A tryptophan on a beta strand was the most distinctive residue of the site on the target, an alpha/beta hydrolase from Pedobacter (possibly a single domain of it). The binder was a 115-residue nanobody, numbered sequentially rather than by an antibody scheme. All structures and effects on binding were computed, not measured.

Target sequence: MKAFYYDIEPYKIEASGMSLTVLPMEDGTYRVCHFGNVVADLYPEITAAGIYWNGFGQLPLWFAEEIGQQIYACEI

Starting nanobody: QVQLVESGGGLVQAGGSLRLSCAASGFIGNNLRMAWYRQAPGKEREWVAAIRTRSGDTKYADSVKGRFTISRDNAKNTVYLQMNSLKPEDTAVYYCYVKQLGAYWGQGTQVTVSA

The predicted pose of the binder on its target:
């Protein structure tokens, strides 16, 4: 799997007291990791009403939204 | 409305140079992950170079390191790819790519390097 090494620039976020690593994937998704384990592959849906974060898997919606806000802050 | 406009492609002899431009509009602020990819006929798209427009940090694929230089003009939200010492193997469609709250691709610009 060579493709994901050369354009991924990981960053760390804090959400609800947890330190998470975010990998901005080439396809536009954001792989969220905790201690090296993938917990979600989030992707934004930009609408007139705001940004909705999808792909939260087993994460509660409120936590996925908090993570999304941290990703947004890093991205802009 | 997000837009990416590439320019600067063309036909050049081996050993020559070209400069590609990618103008980005519709993005928030000036903290963009911008990159160039290329796709040669019959091959998979491959990453070439990347830049963070705020910090100026750059990265290059091994195949182009020392020959290609990515740079930016933040006033114009534009990045450039200076391609020197071109080889026939560099022949490809070159795509501009931007990552900010998703991933966005340009339509591509053809670069052809003749022997």
């Amino acid at each position: 799997m060579k493709a994901f090494y050369y354009d991924i620039e990981p960053y760390k976020i804090e959400a609800s007291g947890m330190s998470l690593t975010v990998l901005p994937m080439e396809d536009g998704t954001y792989r969220v990791c905790h201690f090296g384990n993938v917990v979600a592959d989030l992707y934004p849906e930009i609408t007139a009403a705001g940004i909705y974060w999808n792909g939260f898997g087993q994460l509660p919606l409120w936590f996925a939204e908090e993570i999304g806000q941290q990703i947004y802050a890093c991205e802009i | 409305q997000v837009q990416l406009v590439e320019s600067g492609g063309g036909l050049v002899q081996a050993g020559g140079s070209l400069r590609l431009s990618c103008a980005a509009s519709g993005f928030i602020g000036n903290n963009l992950r911008m990159a160039w990819y290329r796709q040669a006929p019959g091959k998979e798209r491959e990453w070439v170079a990347a830049i963070r427009t705020r910090s100026g940090d750059t990265k290059y694929a091994d195949s182009v390191k020392g020959r290609f230089t990515i740079s930016r003009d933040n006033a114009k939200n534009t990045v450039y790819l200076q391609m020197n010492s071109l080889k026939p193997e560099d022949t490809a469609v070159y795509y501009c790519y931007v990552k900010q709250l998703g991933a966005y691709w340009g339509q591509g610009t053809q670069v052809t390097v003749s022997a």

The tryptophan, target Trp53, lay against Leu101 of the binder's CDR3, while CDR1 and CDR2 reached the target's last residue, Ile76. Each mutant was made from, and compared with, the best design so far, termed the reference.

Evaluation of p.Arg33Tyr in CDR1 returned a predicted gain. The arginine had formed salt bridges with target Glu9 and Glu75, whereas the tyrosine lay against target Asp7 and Ile8. Nonpolar contact was apparently worth more here than the charge pairs. This mutant became the reference.

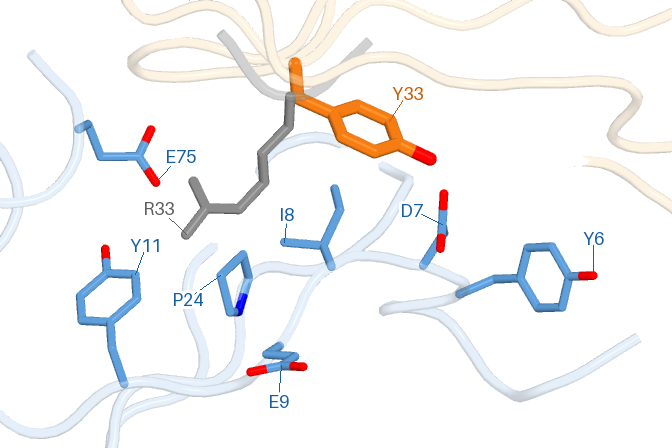
Mutation p.Arg33Tyr near target Asp7, Ile8, Glu9 and Glu75, with the old side chain gray, the new one orange and target residues blue. Each close-up shows one of several predicted models, with close polar atoms joined by dashes; the description keeps to bonds found in a majority of the models.

Following p.Ala103Ser in CDR3, the modelled complex was less stable. Alanine had only grazed the target's Glu26–Gly28 turn, and serine hydrogen-bonded to the backbone of Glu26 and Gly28. Binder Ile28 lost contact with target Tyr72, but the contacts did not clearly explain the decline.

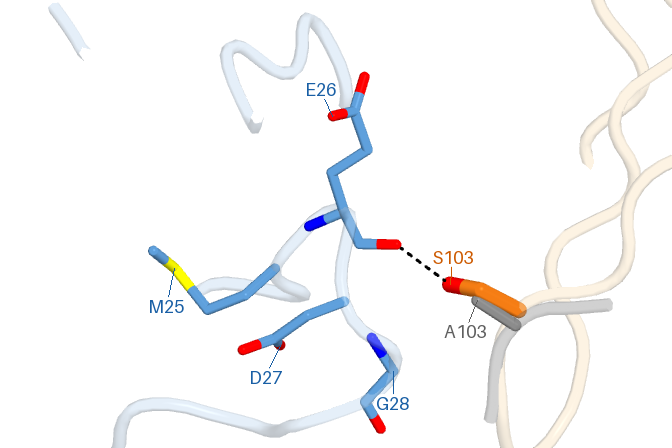
Mutation p.Ala103Ser beside target Glu26, Asp27 and Gly28.

In the calculations, p.Asn31Trp, p.Tyr33Arg and p.Tyr104Thr together appeared to compromise binding severely. In the reference, Asn31 had rested on target Ile76 and Tyr33 on target Asp7 and Ile8, while Tyr104 skimmed target Ile46. The mutant could not be placed reliably, and no single mutation could be blamed.

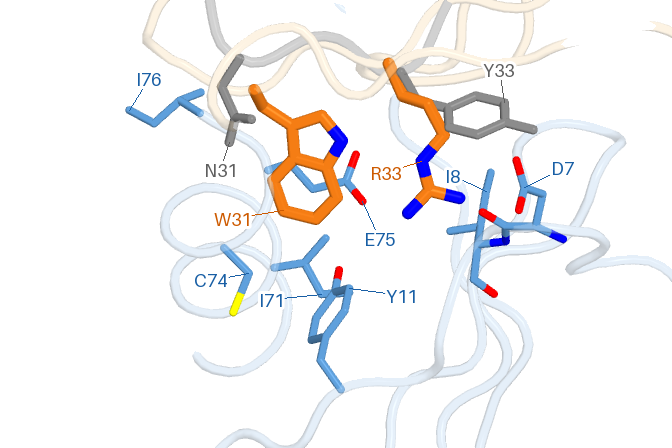
Mutations p.Tyr33Arg and p.Asn31Trp, laid onto the reference pose, near target Asp7, Ile8 and Ile76.

The predicted affinity of the p.Leu101Asn mutant was far lower than that of the reference. Leucine had packed against target Trp53, Tyr72 and Glu75, its backbone bonding to target Tyr30 and Glu75. No dependable pose remained, probably because a polar amide suited this aromatic pocket poorly.

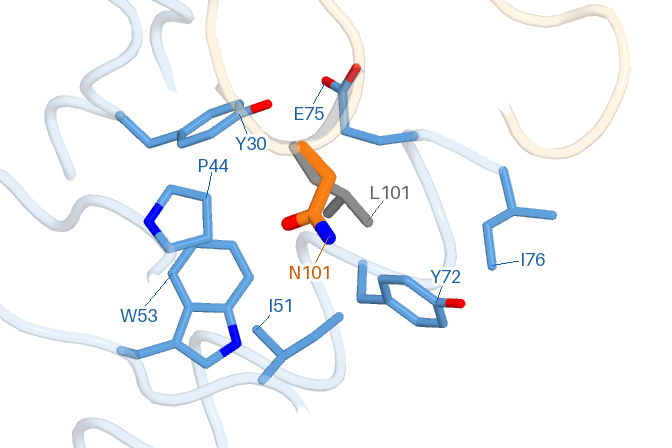
Mutation p.Leu101Asn among target Tyr30, Trp53 and Tyr72.

When p.Ala103Thr was applied, computed binding went down. Threonine, like alanine, only brushed the target's turn, but binder Tyr97 stopped packing against target Glu26 and binder Gly102 lost its backbone bond to target Tyr30. The branched side chain may have displaced CDR3, a cost that new salt bridges elsewhere did not offset.

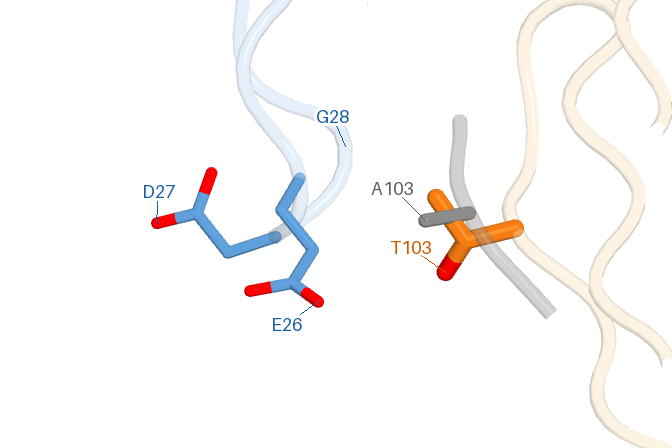
Mutation p.Ala103Thr beside target Glu26, Asp27 and Gly28.

The combination of p.Lys59Arg, p.Gln100Asn and p.Leu101Ile was expected to weaken the complex greatly. Lys59 in CDR2 had lain against target Asp7, Gln100 had lightly touched target Tyr30, Glu75 and Ile76, and Leu101 had occupied the pocket. Each exchange was conservative, yet no credible pose emerged, and their effects could not be separated.

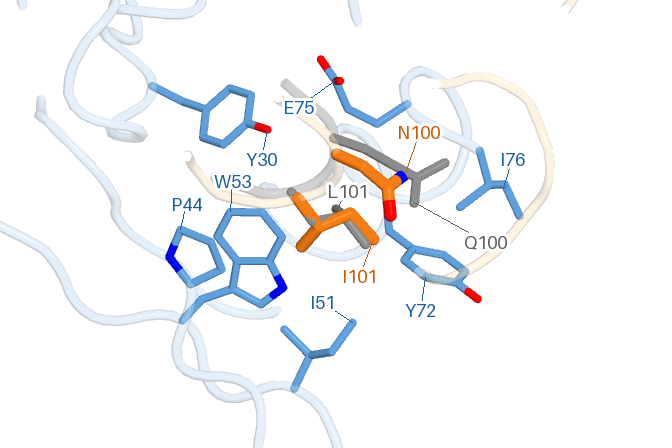
Mutations p.Leu101Ile and p.Gln100Asn near target Tyr30, Trp53, Glu75 and Ile76.

Joint evaluation of p.Ala50Lys, p.Gln100Tyr and p.Gly102Val returned a predicted loss. Lys50 in CDR2 hardly reached target Glu9, Tyr100 rested on target Ile76, and Val102 met target Ile46 in place of the glycine's backbone bond to target Tyr30. Binder Ile28 also left target Tyr72 and Ile76. The new packing seemingly failed to repay these losses, although no mutation was isolated.

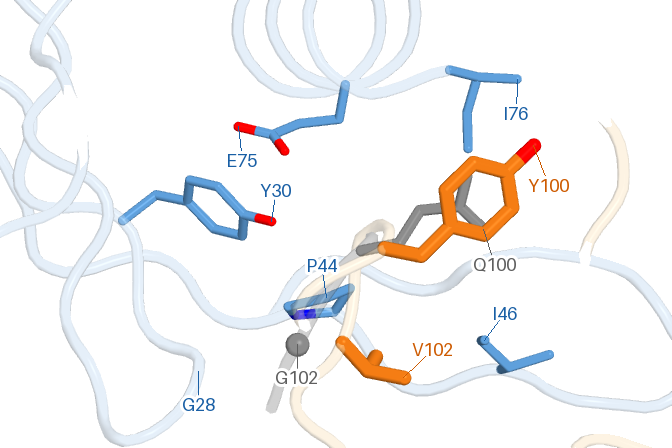
Mutations p.Gly102Val and p.Gln100Tyr near target Tyr30, Ile46 and Ile76.

Following p.Tyr97Phe in CDR3, the modelled complex was much less stable and had no reliable pose. Tyrosine had both packed against target Glu26 and hydrogen-bonded to its backbone. Because phenylalanine lacks only the hydroxyl, that bond was probably an important anchor.

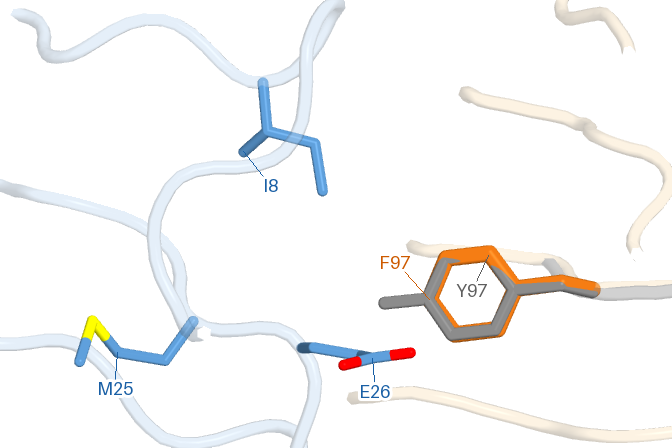
Mutation p.Tyr97Phe near target Met25 and Glu26.

In the model, p.Ala103Asn appeared to compromise binding severely. The alanine's light contact with the target's Glu26–Gly28 turn gave way to an unresolved pose. The amide may have been too large for the gap, with no suitable partners for its polar atoms.

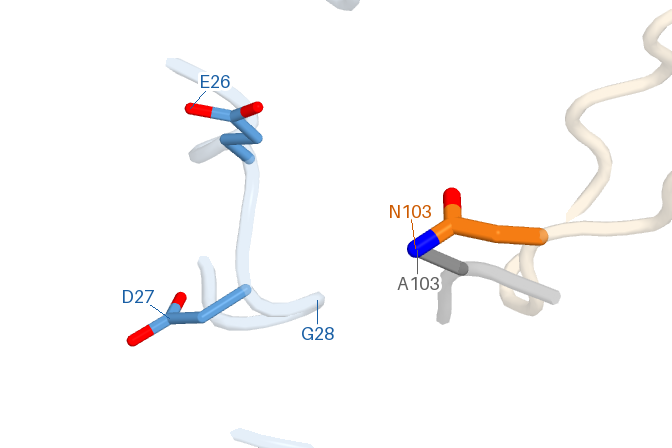
Mutation p.Ala103Asn beside target Glu26, Asp27 and Gly28.

The p.Tyr33Val mutant had a lower predicted affinity than the reference. Valine still met target Ile8 but no longer reached Asp7, and binder Tyr97 lost its packing against target Glu26. A small nonpolar side chain seemed to cover less of this patch than the ring had.

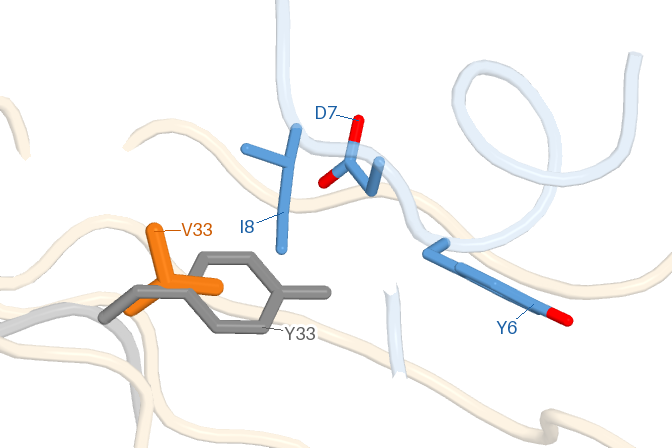
Mutation p.Tyr33Val near target Asp7 and Ile8.

When p.Ile28Pro was introduced into CDR1, computed binding went up. Isoleucine had touched target Tyr72 and Ile76, and proline kept only Ile76. The contacts therefore did not explain the gain, although proline may have stiffened the loop in a useful shape. This mutant became the reference.

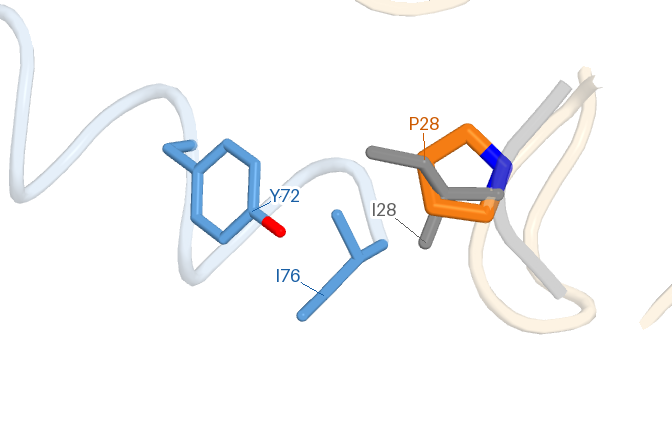
Mutation p.Ile28Pro near target Tyr72 and Ile76.

The reversion p.Tyr33Arg was expected to weaken the complex greatly. Arginine lay against target Asp7 and bonded to its backbone, but gave up target Ile8 and did not recover its original salt bridges. Binder Asn31 also left target Ile76. Contact with Ile8, shared by tyrosine and valine, thus seemed more valuable than a positive charge.

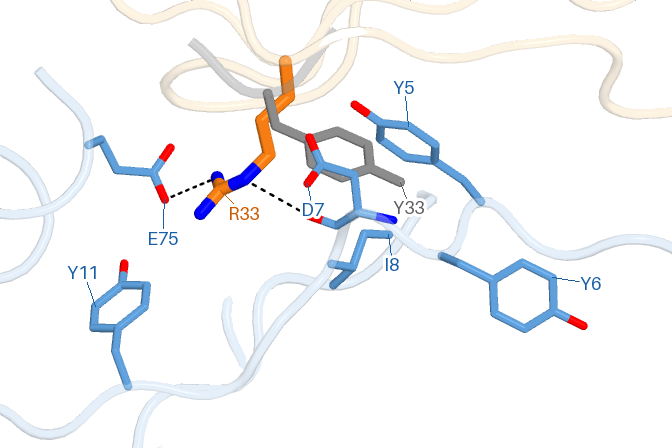
Mutation p.Tyr33Arg near target Asp7, Ile8 and Glu75.

Evaluated alone, p.Leu101Ile was predicted to be about neutral, and leucine was retained. Isoleucine preserved the backbone bonds and the packing against target Trp53 and Tyr72, and added target Pro44 and Ile51. The pocket apparently accepted either aliphatic shape, so this mutation was unlikely to explain the earlier triple mutant's loss by itself.

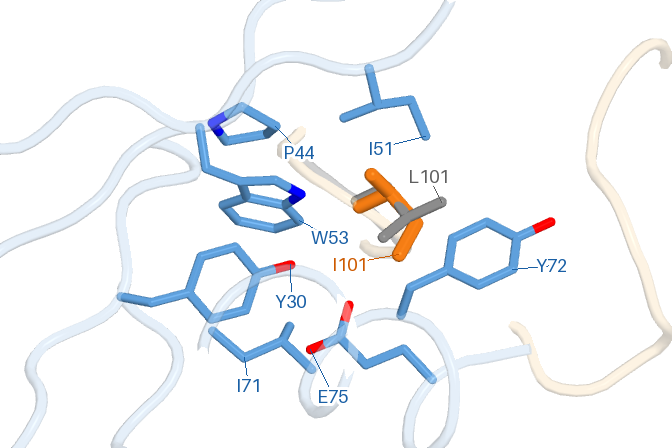
Mutation p.Leu101Ile among target Pro44, Ile51, Trp53 and Tyr72.

Following p.Ala103Leu, the modelled complex was less stable. Leucine pressed against the turn that alanine had skimmed, but binder Tyr37, in the framework, lost both its hydrogen bond and its packing with target Glu26. Binder Tyr97 lost its bond to the same residue. The added bulk probably pushed the turn away from these anchors.

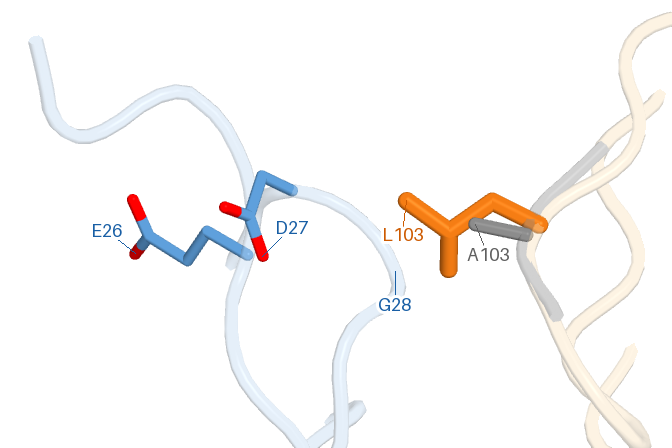
Mutation p.Ala103Leu beside target Glu26, Asp27 and Gly28.

In the calculations, p.Asp57Ser, p.Lys59Asn and p.Lys99Asn together appeared to boost binding. Position 57 in CDR2 had no stable contact before or after. Asn59 hydrogen-bonded to target Asp7, which the lysine had by then only grazed. In CDR3, Lys99 had contacted target Pro24 and Tyr30, whereas Asn99 packed against target Ile8 and bonded to Tyr6 and the Met25 backbone. Short amides may have fitted better than long lysines, but credit could not be divided. All three mutations entered the reference.

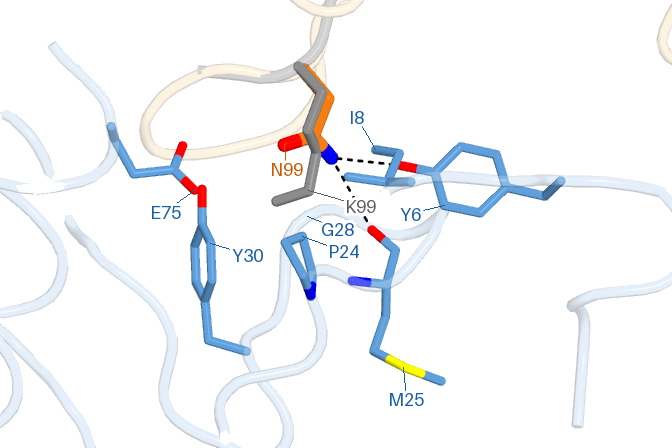
Mutation p.Lys99Asn near target Tyr6, Ile8, Pro24, Met25 and Tyr30.

The predicted affinity of the p.Asn31Asp mutant was lower than that of the reference. Asparagine, in CDR1, had lightly touched target Cys74, Glu75 and Ile76, while aspartate held no lasting contact. Its negative charge was plausibly repelled by target Glu75 and the nearby chain end.

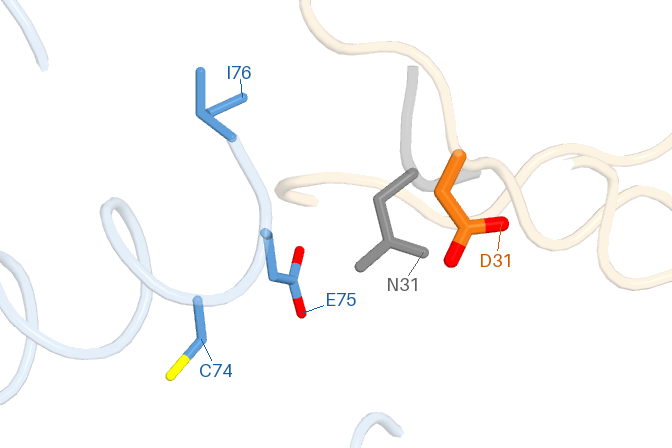
Mutation p.Asn31Asp near target Cys74, Glu75 and Ile76.

When p.Leu101Lys was applied, computed binding fell sharply. Leucine's fit against target Trp53 and Tyr72 was replaced by no dependable pose. Together with the asparagine and isoleucine results, this suggested that the pocket required a nonpolar occupant, even with target Glu75 nearby.

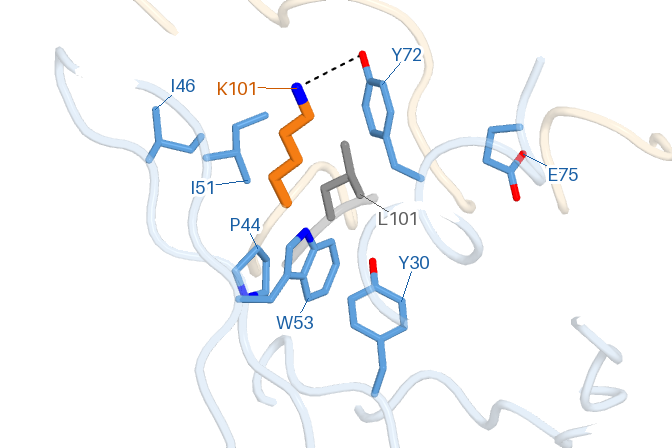
Mutation p.Leu101Lys among target Trp53, Tyr72 and Glu75.

The mutation p.Tyr97His was expected to weaken the complex. Histidine kept the packing against target Tyr6 and Glu26 and a hydrogen bond to Tyr6, but lost the bond to the Glu26 backbone. As with phenylalanine, the missing hydroxyl was the likely cause.

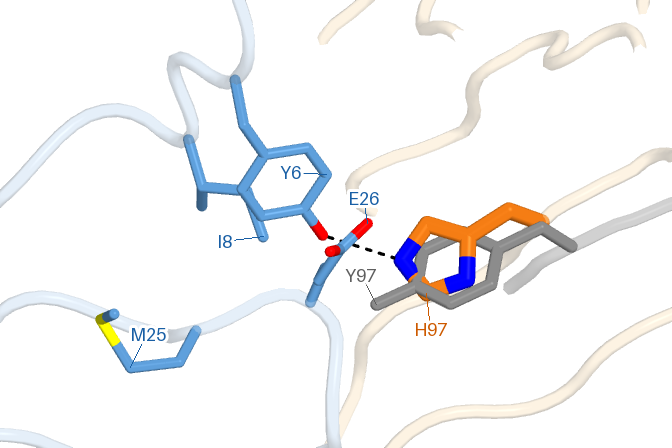
Mutation p.Tyr97His near target Tyr6 and Glu26.

Evaluation of p.Ala103Ser on the current reference returned a predicted gain. Alanine now rested on target Asp27, and serine hydrogen-bonded to that residue's backbone, rather than to Glu26 and Gly28 as before. Binder Asn31 also regained target Ile76. The intervening mutations had perhaps repositioned CDR3 to suit the hydroxyl, and this mutant became the reference.

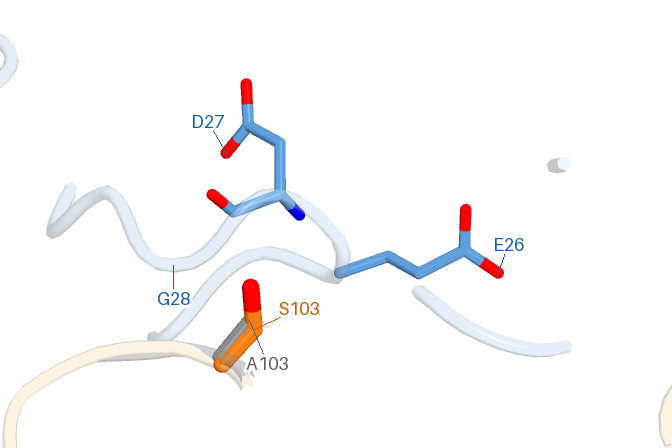
Mutation p.Ala103Ser beside target Glu26, Asp27 and Gly28.

This design was the best overall, with a confidently modelled interface and far better predicted binding than the start. It carried p.Ile28Pro, p.Arg33Tyr, p.Asp57Ser, p.Lys59Asn, p.Lys99Asn and p.Ala103Ser.

Final nanobody: QVQLVESGGGLVQAGGSLRLSCAASGFPGNNLYMAWYRQAPGKEREWVAAIRTRSGSTNYADSVKGRFTISRDNAKNTVYLQMNSLKPEDTAVYYCYVNQLGSYWGQGTQVTVSA

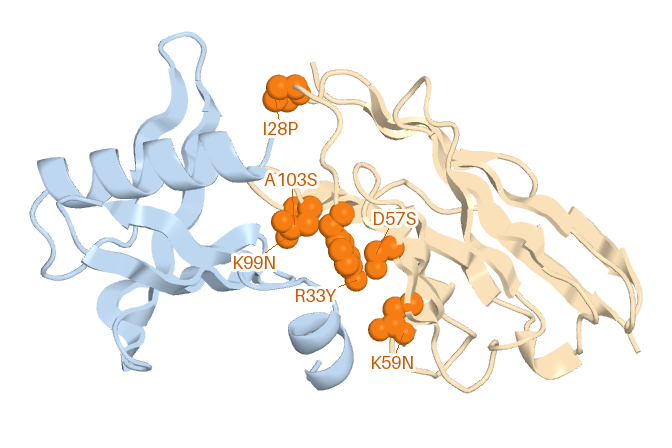
The final complex, with the target pale blue, the binder pale orange and side chains that differ from the start as orange spheres.

The predictions favored an interface carried mainly by CDR3. Binder position 101 needed leucine or isoleucine against target Trp53 and Tyr72, with its backbone and that of Gly102 bonded to target Tyr30. Position 97 needed tyrosine, which held target Glu26 together with binder Tyr37. Position 103 had to stay small, with alanine or serine preferred according to the surrounding sequence. In CDR1, the predictions favored tyrosine at 33 against target Ile8, and proline at 28 and neutral asparagine at 31 near target Ile76. Asparagines at 59 and 99 were supported only as a set with Ser57. The choices to avoid were polar or charged side chains at 101, loss of the hydroxyl at 97, anything larger than serine at 103, aspartate at 31 and, despite the acidic target surface, arginine at 33.